Designing a nanobody against a Methanothrix DUF504 protein

The target is the DUF504 domain-containing protein from Methanothrix: MRTSHTLLLRLIHDPGYDLSKARIEYLDRGAPGDISVVKGDEIISLESGIMEIRSDLLTKSIPIHRIRRISY

The starting nanobody, numbered sequentially along its chain, is: QVQLQESGGGLVQAGGSLRLSCAASGSTSNINDMGWYRQAPGKEREFVAGIARRGTTKYADSVKGRFTISRDNAKNTVYLQMNSLKPEDTAVYYCAVNPVYSESFFRGNARYIKYWGQGTQVTVSS

Structure prediction before any mutation:
């Protein structure tokens, strides 16, 4: 059924949505409150349930099941 | 949003060449996979060639060795150099763009394409 994965795929593929307006919160141990935020335009790839994101000068791989909230 | 504008189509004799261009404008941070699909009369839209932001390319078997895809990331423009054209290449050619790298773009699944151009006609006469 509908999950963070389904919503993310819609944001990526549906021309009615602007991915750059999306805000994705994911579980990130060590961050304040164990939550980090990535903007939709910082997503590099989405393959096999793994979201690759750009973070400063580094790249991070985030399993989709760690997404806690998507805001649009 | 991303807007796509194709150019370079036309009528050419078999064995000739054409170069297609597609310029993307708008929210350019939403551009990763770029490429070309085509649709001949009575057929489904099919993958021709694609290029990822990092330069990885893929071609349909029917065009390998004859067509070359390239891109200018500074201009958000993708090009398709079509050499040794055949009547079978006659089709409307569509620019296709996705904002995130994915295998679906390169496997030719048109339903997973986010942005399409208006199409440009390529006609190859015998």
């Amino acid at each position: 059924m509908r999950t963070s994965h389904t919503l993310l795929l819609r944001l990526i593929h549906d021309p009615g949505y602007d991915l750059s307006k999306a805000r994705i919160e994911y579980l990130d141990r060590g961050a304040p409150g164990d939550i980090s935020v990535v903007k939709g335009d910082e997503i590099i790839s989405l393959e096999s349930g793994i979201m690759e994101i750009r973070s400063d000068l580094l790249t991070k791989s985030i399993p989709i099941h760690r997404i806690r909230r998507i805001s649009y | 949003q991303v807007q796509l504008q194709e150019s370079g189509g036309g009528l050419v004799q078999a064995g000739g060449s054409l170069r297609l261009s597609c310029a993307a404008s708008g929210s350019t941070s939403n551009i990763n996979d770029m490429g070309w699909y085509r649709q001949a009369p009575g057929k489904e839209r099919e993958f021709v060639a694609g290029i990822a932001r990092r330069g990885t390319t893929k071609y349909a078997d029917s065009v390998k060795g004859r067509f070359t895809i390239s891109r200018d990331n500074a201009k958000n423009t993708v090009y398709l150099q079509m050499n040794s054209l055949k009547p079978e290449d006659t089709a409307v050619y569509y620019c296709a763009v996705n904002p995130v790298y994915s295998e679906s773009f390169f496997r030719g699944n048109a339903r997973y394409i986010k942005y399409w151009g208006q199409g440009t006609q390529v006609t190859v006469s015998s």

All structures and binding effects here are inferred by computation, not measured.

Problem. Would you expect K114N, in the binder's CDR3 loop, to destabilise the complex?

Solution. Yes, it is likely destabilised. Neither the starting design nor this candidate docks convincingly, so contacts cannot say why. The starting design remains the baseline.

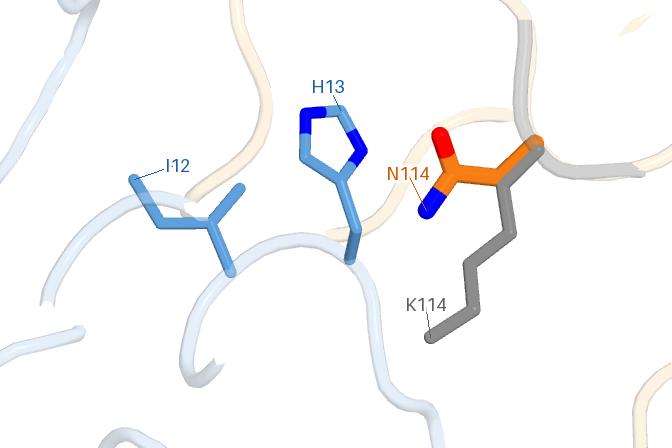
K114N near target Ile12 and His13, with the old binder overlaid on the new pose (old side chain gray, new orange, target residues blue). In every panel, a dashed line is a polar contact in that particular model; the discussion ignores those that don't recur across predictions.

Problem. Would V100Y, also in CDR3, tighten or loosen the grip on the target?

Solution. Loosen it, by prediction. A large aromatic replaces a small branched side chain, and the binder still has no reliable placement.

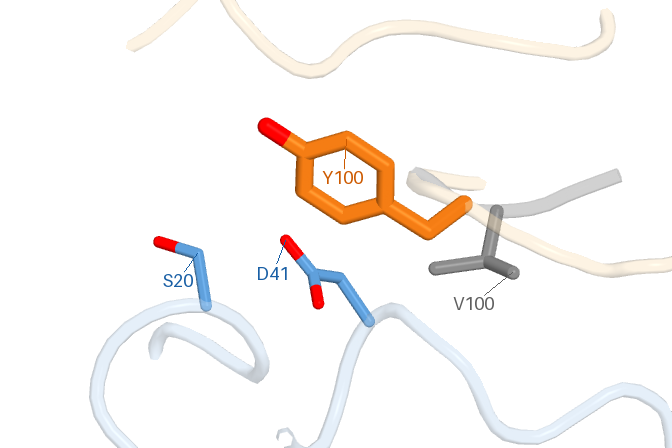
V100Y near target Ser20 and Asp41, with the old binder overlaid on the new pose.

Problem. How does E103Q in CDR3 compare with the baseline?

Solution. It probably underperforms. The substitution removes a negative charge at nearly constant size, but the docking stays too uncertain to interpret.

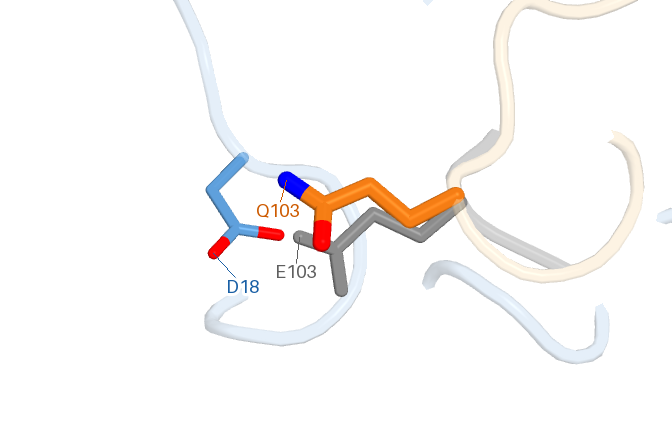
E103Q near target Asp18, with the old binder overlaid on the new pose.

Problem. Does Y101L in CDR3 damage binding?

Solution. It does; predicted binding suffers. Trading the aromatic ring for an aliphatic side chain leaves the binding mode unresolved, and the baseline stands.

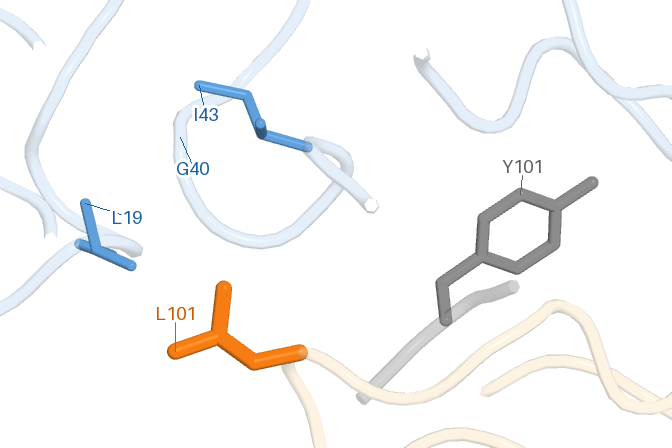
Y101L near target Leu19, Gly40 and Ile43, with the old binder overlaid on the new pose.

Problem. Tighter or looser binding after S27K, in CDR1?

Solution. Tighter, as modelled. A credible complex now appears, in which the binder's Lys27 lies against target Asp18, forms a salt bridge with it and hydrogen-bonds to target Ser20. Lysine supplies reach and positive charge that serine lacks, which plausibly anchors the loop. This candidate becomes the baseline.

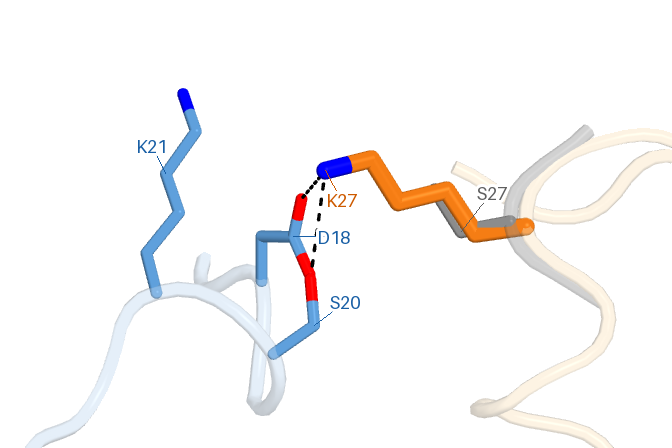
S27K beside target Asp18, Ser20 and Lys21.

Problem. With Lys27 in place, would you expect V100Y to destabilise the complex?

Solution. Yes, it is likely destabilised, and severely. The binder's Val100 nestles among target Ile12, Ile43 and Ser45, whereas with tyrosine no dependable arrangement emerges. The ring may be too bulky for this largely hydrophobic spot.

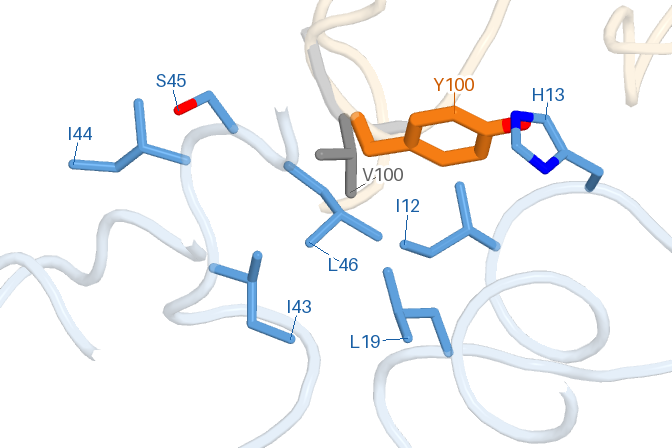
V100Y overlaid on the earlier design's pose, near target Ile12, Ile43 and Ser45.

Problem. Would K114R in CDR3 tighten or loosen the grip?

Solution. Loosen it greatly, the prediction says. The binder's Lys114 hydrogen-bonds to the backbone of target Leu11, Asp14 and Tyr17 and rests along target residues Ile12 to Pro15. With arginine the docking becomes uncertain. Charge is conserved, so the site probably needs lysine's compact ammonium tip rather than a broad, flat guanidinium.

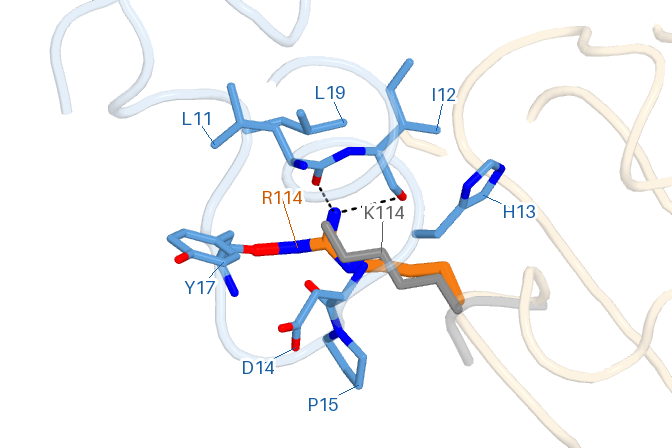
K114R beside target Leu11, Asp14, Tyr17 and their neighbours.

Problem. Evaluate Y101H, in CDR3, against the baseline.

Solution. It probably outperforms the baseline by a wide margin. Like tyrosine, the binder's His101 pairs backbone to backbone with Ile44 and Leu46 of a target strand and touches Ser45, but it no longer leans on target Glu47. Binder Asn32 gains a hydrogen bond to the Ile44 backbone, and binder Val100 reaches Leu46. Binder Glu103 loses an unfavourable close approach to the like-charged Glu47, while binder Tyr115 leaves target Pro15.

A smaller polar ring may let the loop seat better. Leucine did not help earlier, albeit in a poorly docked binder, so shrinking alone may not suffice. The baseline is now S27K/Y101H.

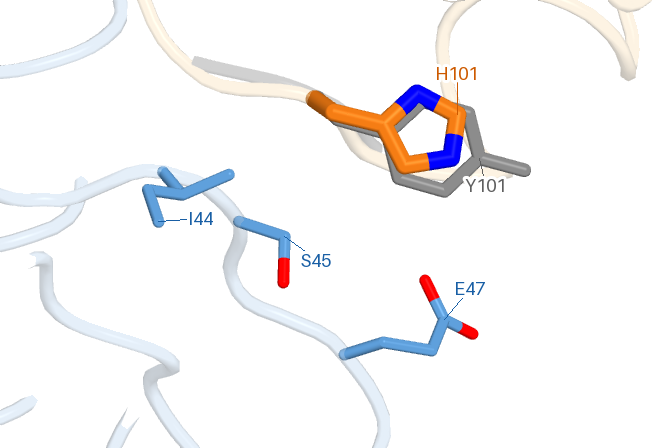
Y101H beside target Ile44, Ser45 and Glu47.

Problem. Assess whether S102G in CDR3 damages binding.

Solution. It does; binding is expected to suffer. The binder's Ser102 hydrogen-bonds to target Glu47 and the backbone of target Leu46, whereas glycine only grazes them. Binder Glu103 also loses its hold on Glu47. Binder Lys114 gains a bond to the backbone of target Ile12, but that apparently cannot repay the missing hydroxyl and added flexibility.

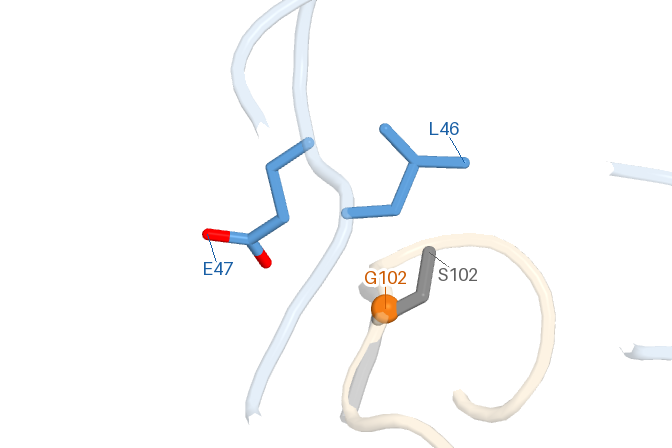
S102G beside target Leu46 and Glu47.

Problem. Tighter or looser binding after V100I?

Solution. Much looser, by prediction. Isoleucine touches the same target residues as valine: Ile12, Ile43, Ser45 and Leu46. However, binder Glu103 exchanges its backbone hydrogen bond to target Glu47 for a close encounter between their negative charges. One extra carbon may be enough to nudge the loop out of position.

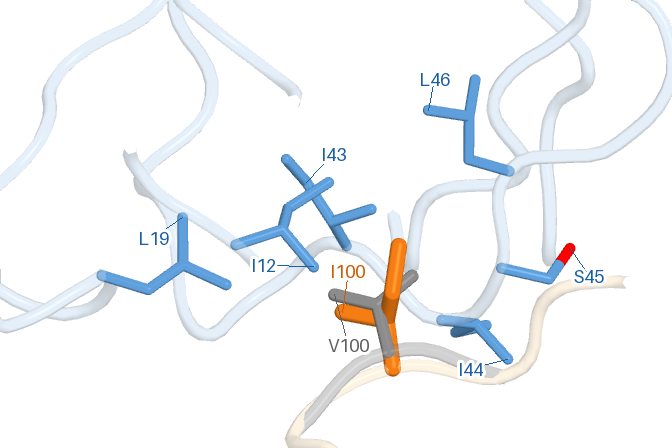
V100I among target Ile12, Ile43, Ser45 and Leu46.

Problem. Would you expect N30W, in CDR1, to destabilise the complex?

Solution. Yes, it is likely much less stable. The binder's Asn30 only brushes target Asp18 and Leu19, while tryptophan presses against target Leu19, Ser20 and Asp41. Binder Lys27 switches its salt bridge from Asp18 to Asp41, and binder His101 meets target Glu47. Binder Gln1 loses both Asp18 and its bond to the backbone of target Tyr17. The large ring seems to buy contact by displacing more useful interactions.

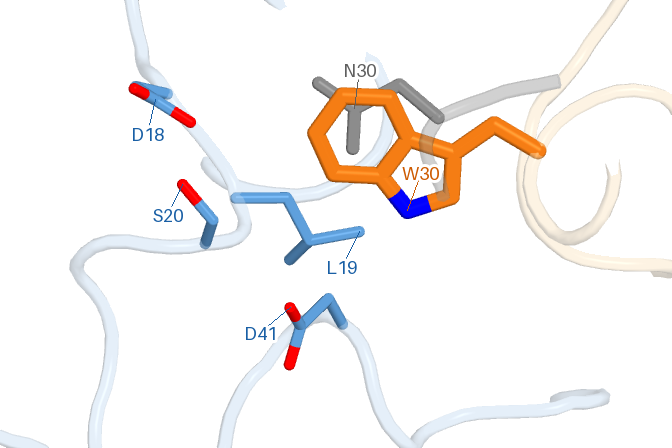
N30W beside target Asp18, Leu19, Ser20 and Asp41.

Problem. Would V100N tighten or loosen the grip?

Solution. The modelled grip loosens sharply. Valine's contacts with target Ile12, Ile43, Ser45 and Leu46 give way to an uncertain docking. Asparagine is similar in size, but its polar amide probably suits these mostly greasy neighbours poorly.

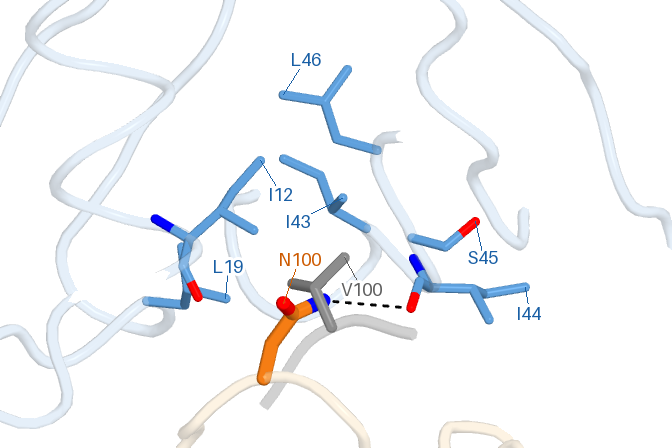
V100N among target Ile12, Ile43, Ser45 and Leu46.

Problem. How does V100P compare with the baseline?

Solution. It probably underperforms badly. The fit that valine makes is gone, and no trustworthy one replaces it. Proline is nonpolar, but its ring may distort the backbone just where the binder's His101 pairs with the target strand.

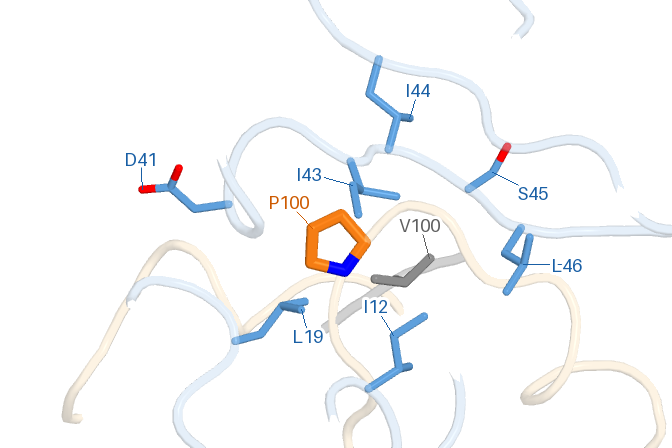
V100P overlaid on the earlier design's pose, near target Ile12, Ile43 and Leu46.

Problem. Does Y112L in CDR3 damage binding?

Solution. It doesn't; predicted binding improves. Tyrosine and leucine both rest against target His13, so the contacts do not explain the gain, though an aromatic ring appears unnecessary. The baseline becomes S27K/Y101H/Y112L.

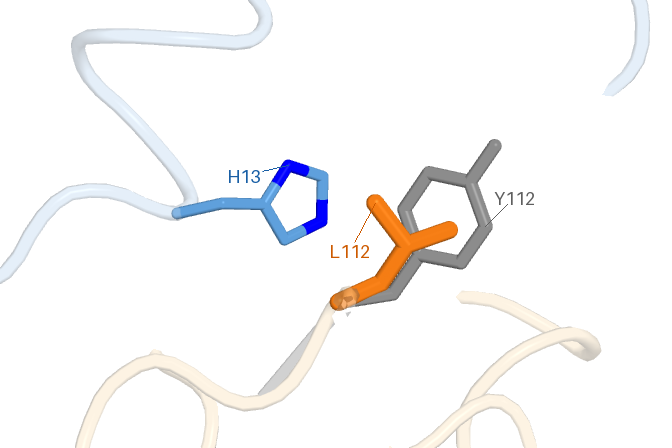
Y112L beside target His13.

Problem. Tighter or looser binding after K27Y, in CDR1?

Solution. Looser, as computed. Tyrosine lies against target Ser20 and Asp41, giving up lysine's salt bridge to Asp18 and hydrogen bond to Ser20. Binder Gln1, Pro99 and Val100 lose contacts with target Tyr17, Ile12 and Leu46, respectively. Binder Asn32 gains contact with target Ile44, and binder Arg54 pairs with target Glu52, yet these apparently cannot replace the charged anchor.

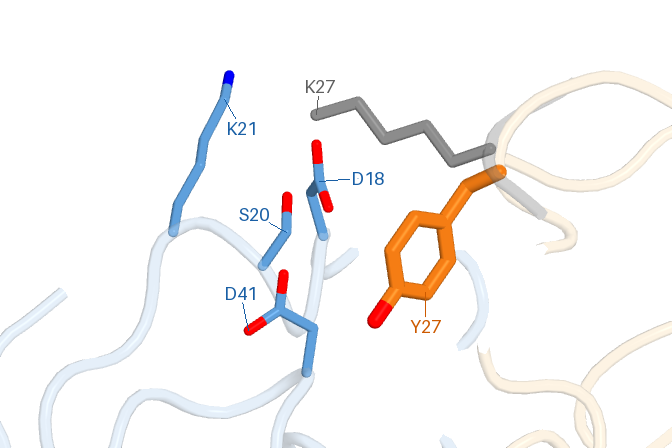
K27Y beside target Asp18, Ser20 and Asp41.

Problem. Would you expect L112G, in CDR3, to destabilise the complex?

Solution. Yes, it is likely destabilised substantially. Glycine scarcely reaches target His13, which leucine covers, and binder Pro99 comes away from target Ile12 and Leu19. Binder Asn30 does gain a bond to the backbone of target Asp41. Taken with tyrosine and leucine, this suggests that a moderately sized side chain here supports both the contact and the loop.

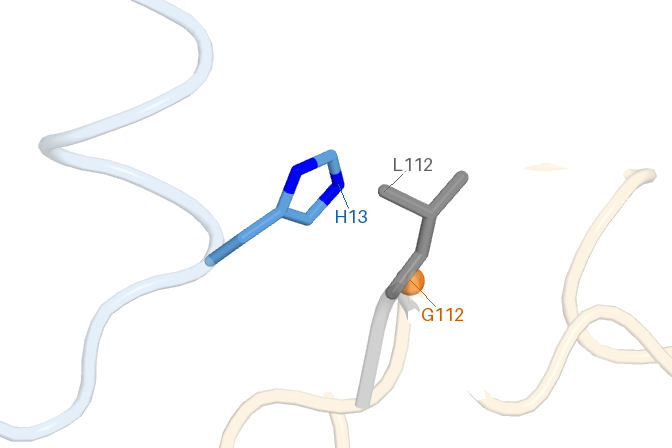
L112G beside target His13.

Problem. Would V100S tighten or loosen the grip?

Solution. Loosen it greatly, in the model. Without valine against target Ile12, Ile43, Ser45 and Leu46, the binder has no convincing placement. Serine is probably too small and polar. Every replacement tried here fares worse, suggesting that valine's size, shape and hydrophobicity all matter.

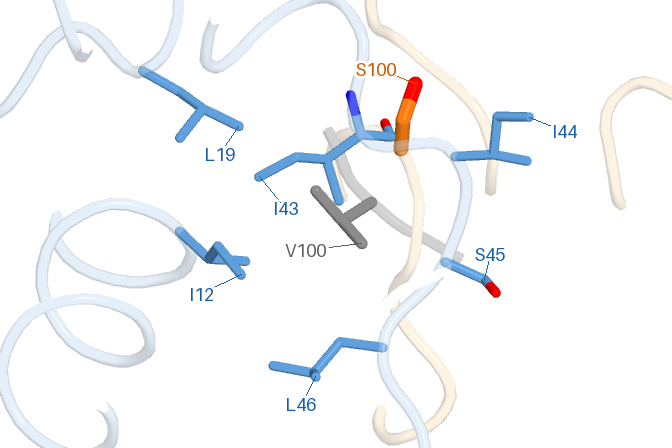
V100S overlaid on the earlier design's pose, near target Ile12, Ile43 and Leu46.

The best design overall is S27K/Y101H/Y112L, with a confidently modelled interface and far better predicted binding than the start: QVQLQESGGGLVQAGGSLRLSCAASGKTSNINDMGWYRQAPGKEREFVAGIARRGTTKYADSVKGRFTISRDNAKNTVYLQMNSLKPEDTAVYYCAVNPVHSESFFRGNARLIKYWGQGTQVTVSS

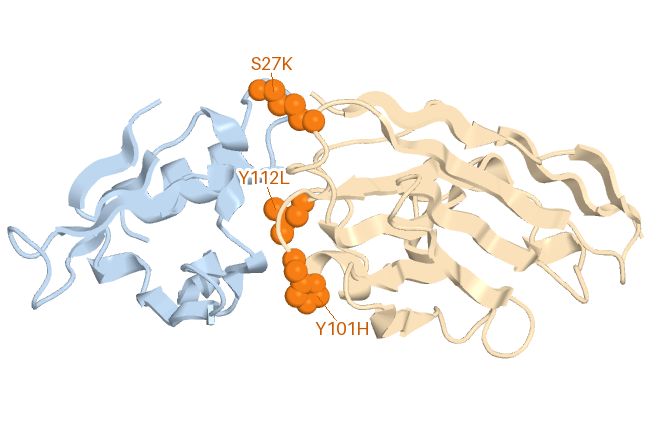
The final complex, with the target pale blue, the binder pale orange and the side chains changed from the start as orange spheres.

What does this target want from a binder? The predictions favor a CDR3 that pairs its backbone with target Ile44 and Leu46, carrying histidine at binder position 101. Beside it, binder Val100 and Pro99 cover the hydrophobic surface around target Ile12. Binder position 102 benefits from a small hydrogen-bonding side chain facing target Glu47, which also forms a salt bridge with binder Arg107.

Elsewhere on the binder, the predictions favor lysine at 114 to engage the target's backbone, leucine at 112 against target His13, and lysine at 27 to pair with target Asp18. They disfavor every tested departure from Val100, even isoleucine, as well as arginine at 114, glycine at 102 or 112, and bulky aromatics at 27 or 30. Crowding the negative charge of binder Glu103 against target Glu47 also looks best avoided.